# A nanobody against an Fe/B12 periplasmic-binding domain-containing protein

The starting design was a nanobody of 122 residues whose three binding loops, CDR1, CDR2 and CDR3, lay across a largely helical patch of an Fe/B12 periplasmic-binding domain-containing protein. All structures and outcomes here came from computer prediction, and none from experiment.

The target: MAIYTPGPFRLVTVNNAPERAKYVIGRVIDGLKDRYEIEYVGNCDGPHEVETKVMSLQPDILCCASMWTAEESEGMIETARGIRPNIKTHAIPYGLQVAKGPEAIVEHLKDQIPRLLG

The starting nanobody: QVQLQESGGGLVQPGGSLRLSCAASGFDFQYYIMSWVRQAPGEGREWVSAITGITKIAYYADSVKGRFTIARDNVKNTLYLLMDSLKSDDTAVYYCARGPISADQINSFKIWGQGTQVTVSS

Modelled complex:
């Protein structure tokens, strides 16, 4: 058990449903709170906001939601890394929420976020 | 398929000017950072300049600051580099690239044009 909780890690999502993003990320942050301090600092409604939000918010983590194809997520990740070379990035598999529901997204991120942060 | 094609290189005397163009296709140009990178004979690649897609914020290597201007036309999907006050050590192949705003990431560039030769010679 860690004596201190690493962080804060500043997280931004790319999700065309910002209220759903807020709910899901809130659940993930709560589920990881004894391991990591994560601060949800904003959302991009799509590729058109990634540049601006990454520049202004300077996040440590960019998470692309499951409504984006692999090609779309790769492009958004490229933009984010081009601005912040050490940004941690994750693309939720395309279609995961449709296939398995929002609880699957929460569990997926609870598994994947620690792998990004170490 | 993603393509970048440079043009506008040539032979110029010191103090002269050139304008490079890069036609982009196969991707949504306005959402991507675009860069110019150059490589002199026998040298490694040197990041020269970059411009953000939406905000059009320009960044320059110290070696070209004040002499070069990067610009983009998001309607025509074209990137430009206006080079003024050219010096002999600006001689290089100039590449249009899709990539980061910082020289520190030069090895992470994946998408490149074929290059256009700029030669500054007295």
């Amino acid at each position: 058990m860690a004596i201190y909780t690493p962080g804060p890690f500043r997280l931004v999502t790319v999700n065309n449903a910002p209220e759903r993003a807020k709910y899901v990320i809130g659940r993930v942050i709560d589920g990881l709170k004894d391991r990591y301090e994560i601060e949800y600092v904003g959302n991009c409604d799509g590729p058109h906001e990634v540049e601006t939000k990454v520049m202004s918010l300077q996040p440590d983590i960019l998470c692309c939601a499951s409504m984006w194809t692999a090609e779309e997520s790769e492009g958004m990740i490229e933009t984010a890394r081009g601005i912040r070379p050490n940004i941690k990035t994750h693309a939720i598999p395309y279609g995961l929420q449709v296939a398995k529901g929002p609880e699957a997204i929460v569990e997926h991120l609870k598994d994947q976020i620690p792998r990004l942060l170490g | 398929q993603v393509q970048l094609q440079e043009s506008g290189g040539g032979l110029v005397q010191p103090g002269g000017s050139l304008r490079l163009s890069c036609a982009a296709s196969g991707f949504d140009f306005q959402y991507y950072i675009m860069s110019w990178v150059r490589q002199a004979p026998g040298e490694g690649r040197e990041w020269v300049s970059a411009i953000t897609g939406i905000t059009k914020i320009a960044y320059y290597a110290d070696s070209v600051k004040g002499r070069f201007t990067i610009a983009r036309d998001n309607v025509k999907n074209t990137l430009y580099l206006l080079m003024d006050s050219l010096k002999s050590d600006d001689t290089a192949v100039y590449y249009c690239a899709r990539g980061p705003i910082s020289a520190d990431q030069i090895n992470s560039f994946k998408i490149w044009g074929q290059g256009t030769q700029v030669t500054v010679s007295s």

Residues were numbered sequentially, without an antibody scheme. In CDR1, Tyr31 rested on the target's Pro47 and His48, and its backbone hydrogen-bonded to target Thr79. Tyr32 covered target Gly75 and Glu78, and Ile33 met target Gly82 and Ile83.

CDR2 gathered around target Glu51, offering hydrogen bonds from Thr52, Thr55 and the backbone of Gly53 through Thr55, while its Ile57 touched target Met55. In CDR3, Arg98 formed a salt bridge with target Glu78, and Pro100 sat on target Gly82. The binder's Ile101 bonded backbone to backbone with that glycine and leaned on target Ile83, and its Gln105 reached target Pro85, in a loop.

## CDR1 and its neighboring loops

Round 1 combined I33V, P100L and Q105F, and came out far behind in the prediction. The original residues had lined the target from Gly82 to Pro85, but the variant could not be placed reliably. Removing the proline may have loosened CDR3, though no mutation could be singled out.

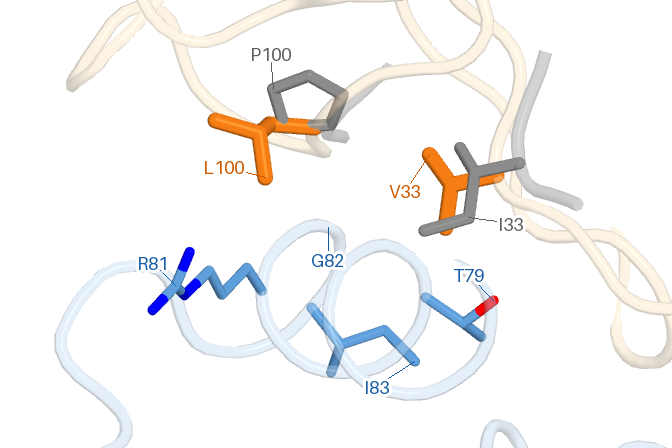
I33V and P100L appear near target Gly82 and Ile83, with old side chains in gray, new ones in orange and target residues in blue. Each close-up shows one of several predicted models, with close polar atoms joined by dashes; only those that persist from model to model count as bonds in the text.

Round 2 tried Y31W, Y32W and Y59H, for a large predicted loss. Both CDR1 tyrosines had lain against the target's helices, whereas Tyr59 in CDR2 had only grazed target Met55. No convincing complex emerged, perhaps because the broader tryptophan rings fitted that surface poorly.

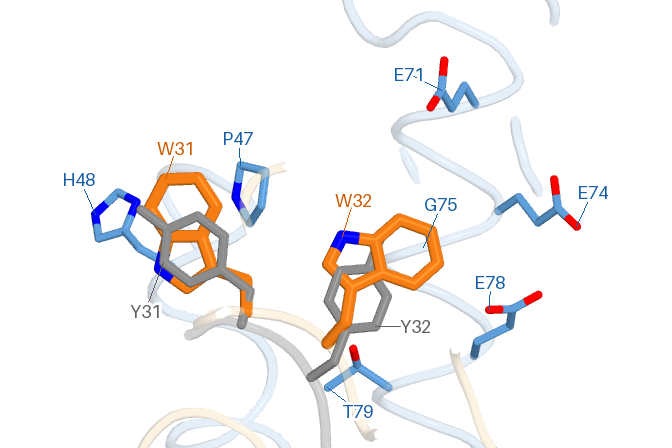
Y31W and Y32W are shown with target Pro47, His48, Gly75 and Glu78.

In round 3, Y32R, T52R and I57L were strongly disfavored by the calculation. Arginine might seem a natural partner for target Glu78 and Glu51, but it replaced a packed ring and a short hydrogen-bonding side chain, while the residue facing target Met55 also changed shape. The binder's position became uncertain, suggesting that opposite charge was not enough.

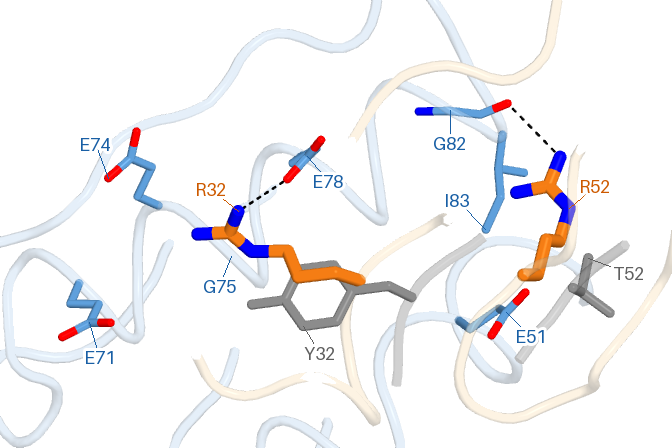
Y32R and T52R are drawn with target Glu51, Gly75 and Glu78.

## CDR2 at target Glu51

Round 4 made one mutation, I54Y, which was predicted to be very harmful. The binder's Ile54 had both lain against target Glu51 and given it a backbone hydrogen bond. Tyrosine could in principle have kept that bond, but there was no dependable arrangement to inspect.

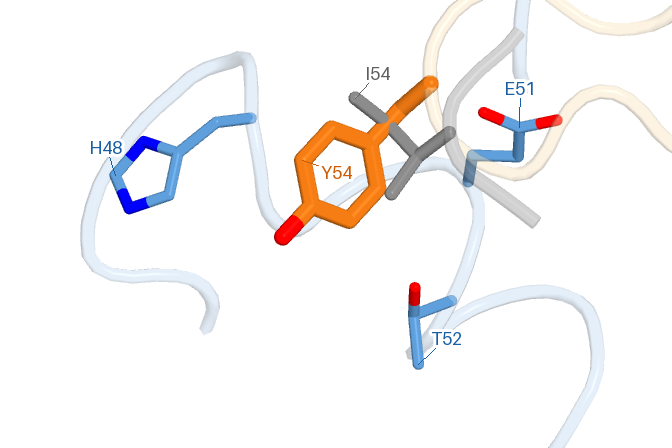
I54Y appears beside target His48, Glu51 and Thr52.

Round 5 tested I54L, and it fell far behind the parent in the prediction. Leucine matched isoleucine in size and greasiness, yet the hold on target Glu51 could no longer be modelled with confidence. Bulk alone therefore could not explain both results.

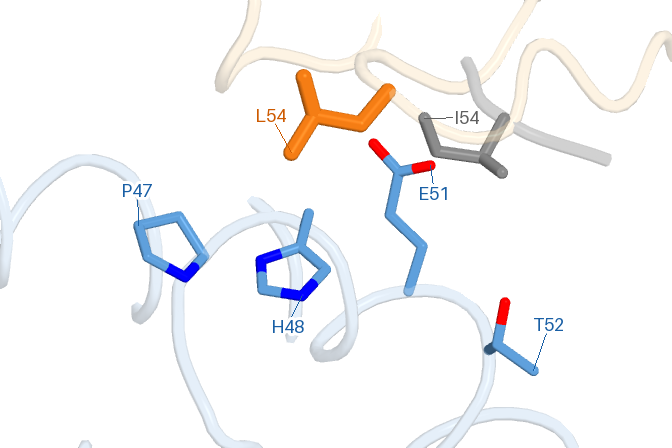
I54L is shown near target Pro47, His48 and Glu51.

## CDR3 and the wider contact surface

Round 6, Q105N, brought a large predicted loss. Asparagine kept the amide on a chain one carbon shorter, which may have cost the contact with target Pro85 in this parent. Without a trustworthy complex, that remained a guess.

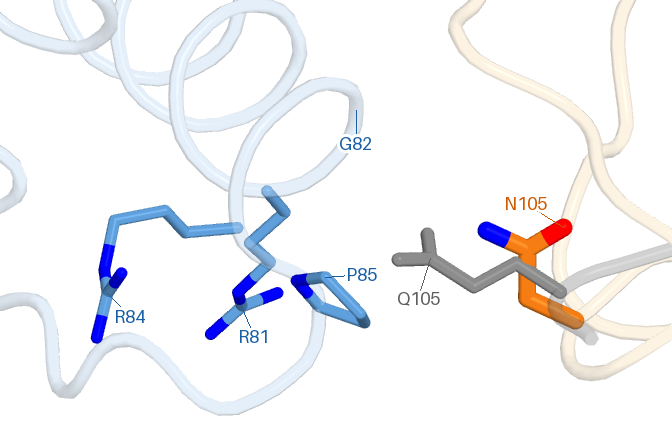
Q105N is laid onto the parent's pose near target Arg84 and Pro85.

In round 7, the calculation heavily disfavored R98H. The binder's arginine had paired with target Glu78, and histidine, shorter and mostly uncharged at neutral pH, was probably a poor substitute. The variant had no well-defined seat on the target.

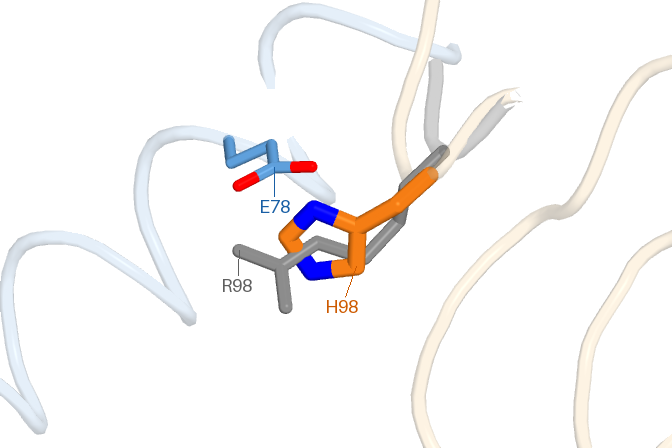
R98H is overlaid on the parent's pose beside target Glu78.

Round 8 joined Y32T, T52K and P100N, and came out far behind in the prediction. These positions had met target Glu78, Glu51 and Gly82, respectively, so all three loops were altered together. No reliable placement remained, and the cause could not be narrowed down.

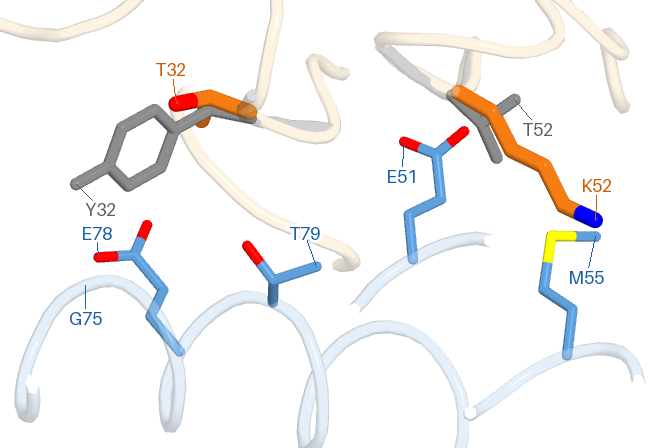
T52K and Y32T are set onto the parent's pose with target Glu51, Met55, Gly75 and Glu78.

Round 9 introduced I54R, I101H and Q105I, together predicted to be very harmful. The old side chains had touched target Glu51, Ile83 and Pro85, and the new contacts were unresolved. Polar histidine may have suited the greasy target Ile83 badly. The starting design remained the parent.

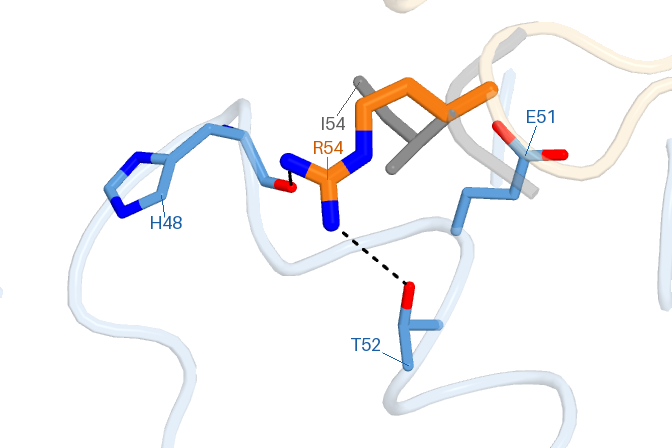
I54R is drawn with target His48, Glu51 and Thr52.

## CDR3 along target Gly82 and Pro85

Round 10 combined D28T, S102M and Q105N, came out ahead in the prediction, and supplied the new parent. Binder positions 28, in CDR1, and 102, in CDR3, made no lasting target contact before or after, and Asn105 let go of target Pro85, so the contacts did not explain the gain. Since Q105N alone had fared so poorly, one or both companions apparently changed its effect.

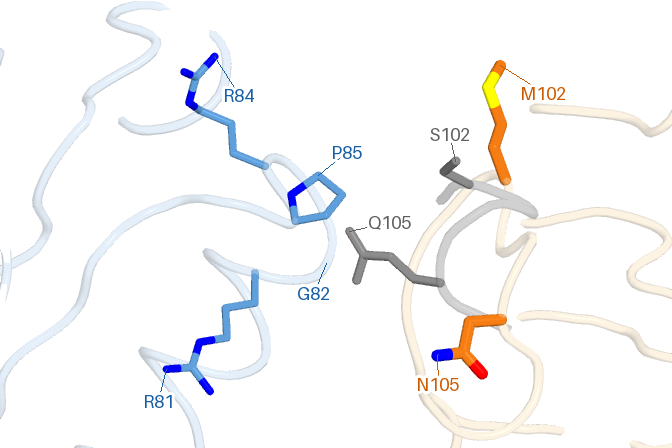
Q105N and S102M appear near target Arg81, Gly82, Arg84 and Pro85.

Round 11 added P100T and S108L for a predicted gain, and both were carried forward. Thr100 stayed against target Gly82 and added a hydrogen bond to its backbone, plausibly useful because threonine can donate such bonds and proline cannot. The binder's Leu108 had no persistent contact, its Met102 now reached target Pro85, and its Ile57 left target Met55. The credit belonged to the pair.

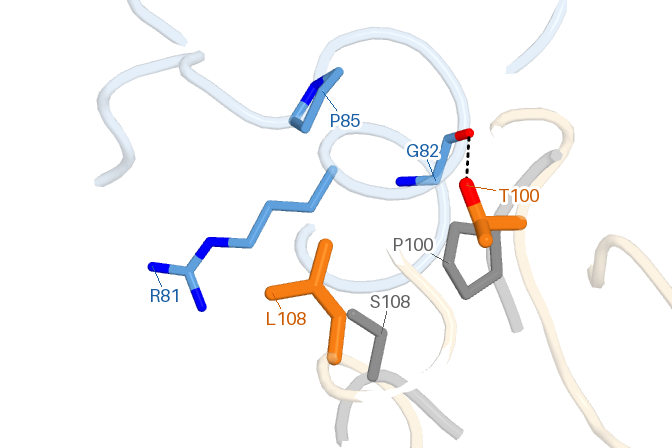
P100T and S108L are shown with target Arg81, Gly82 and Pro85.

In round 12, G99P and I101L produced a large predicted loss. The binder's Gly99 had only brushed target Gly82, while its Ile101 had bonded to that residue's backbone and rested on target Ile83. Proline's rigidity or leucine's different branching could have distorted this stretch, but the complex was too uncertain to tell.

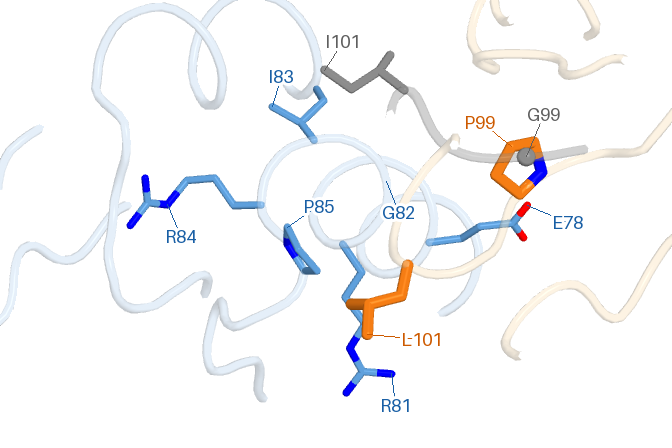
I101L and G99P are laid onto the parent's pose near target Gly82 and Ile83.

## Across the site, from target Glu51 to Pro85

Round 13 paired I33V with I54R and came out about level in the prediction, so the parent stayed. Val33 still touched target Gly82. Arg54 kept the backbone bond to target Glu51 but now lay against target His48. Elsewhere, the binder's Ile57 regained target Met55 and its Thr100 reached target Pro85, while the salt bridge, Thr100's hydrogen bond and Tyr32's contact with target Gly75 disappeared. These shifts may have roughly cancelled.

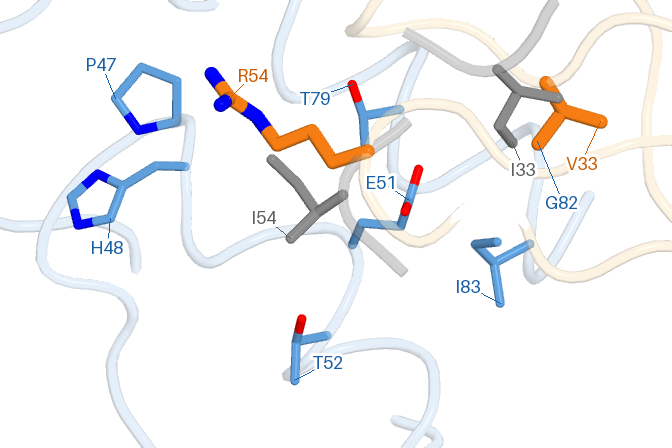
I54R and I33V are drawn with target His48, Glu51, Gly82 and Ile83.

Round 14, F109I, was predicted to be helpful and was kept. Neither side chain at this CDR3 position held a steady contact with the target, but the neighboring Leu108 now settled on target Pro85. The smaller residue may have acted indirectly, letting the loop bring that leucine to the nonpolar proline ring.

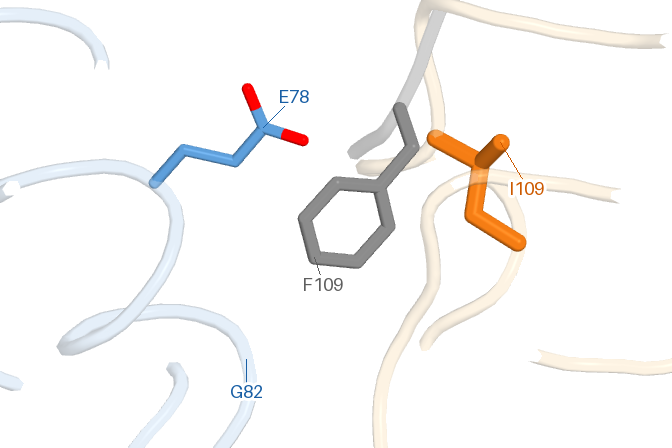
F109I is shown with target Glu78 and Gly82.

Round 15 tried I54T with M102A, which the calculation strongly disfavored. Thr54 retained the backbone bond to target Glu51 and traded isoleucine's packing for a side-chain hydrogen bond, while Ala102 lost methionine's contact with target Pro85. Either loss of nonpolar contact could have outweighed the new bond.

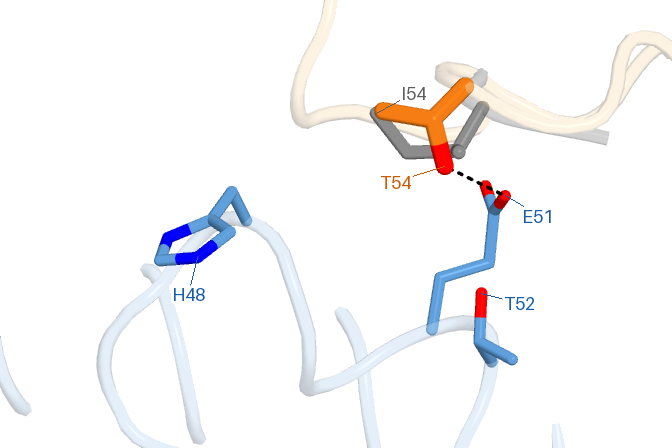
I54T appears beside target His48, Glu51 and Thr52.

In round 16, G53K finished far behind the parent in the prediction, with no credible placement. The binder's Gly53 had bonded through its backbone to target Glu51. Lysine offered a complementary charge, but this part of CDR2 probably needed glycine's small size or backbone freedom.

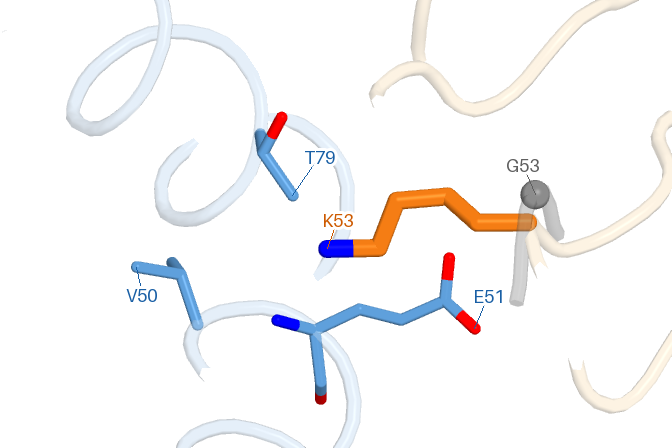
G53K is overlaid on the parent's pose near target Val50, Glu51 and Thr79.

## The interface as a whole

The best design came from round 14 and carried D28T, P100T, S102M, Q105N, S108L and F109I. It came out far ahead of the start in the prediction, with a confidently modelled interface in which Asn105 joined Met102 and Leu108 on target Pro85.

Its sequence: QVQLQESGGGLVQPGGSLRLSCAASGFTFQYYIMSWVRQAPGEGREWVSAITGITKIAYYADSVKGRFTIARDNVKNTLYLLMDSLKSDDTAVYYCARGTIMADNINLIKIWGQGTQVTVSS

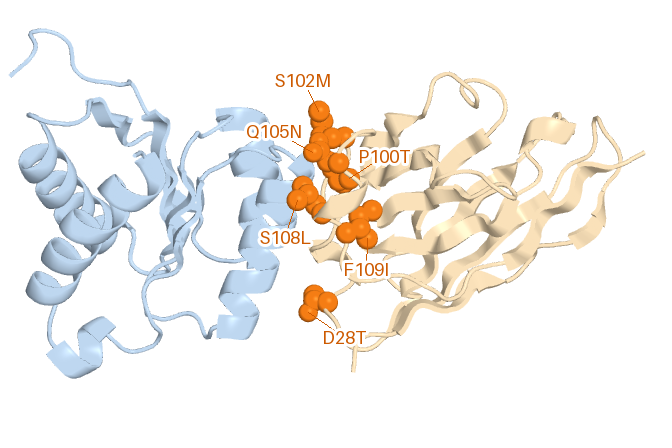
The whole final complex shows the target in pale blue and the binder in pale orange, with side chains that differ from the start as orange spheres.

The predictions favored a binder that surrounded target Glu51 with CDR2 backbone hydrogen bonds, keeping Gly53 and Ile54 between short threonines. Along the target's other helical stretch, they favored retaining the aromatic Tyr31 and Tyr32, a branched nonpolar residue at 33, and the long, positive Arg98 opposite target Glu78. They also favored the hydrogen-bonding Thr100 and nonpolar Ile101 at target Gly82 and Ile83, and the nonpolar Met102 and Leu108 at target Pro85, with Ile109 alongside. Several of these preferences rested only on combined mutations.

The clearest things to avoid in the binder were lysine at 53, tyrosine or leucine at 54, histidine at 98, and asparagine at 105 without its companion mutations. Adding positive charge near the target's glutamates never brought a predicted gain. What the predictions favored was an unchanged CDR2 and a CDR3 fitted more closely along target Gly82 to Pro85.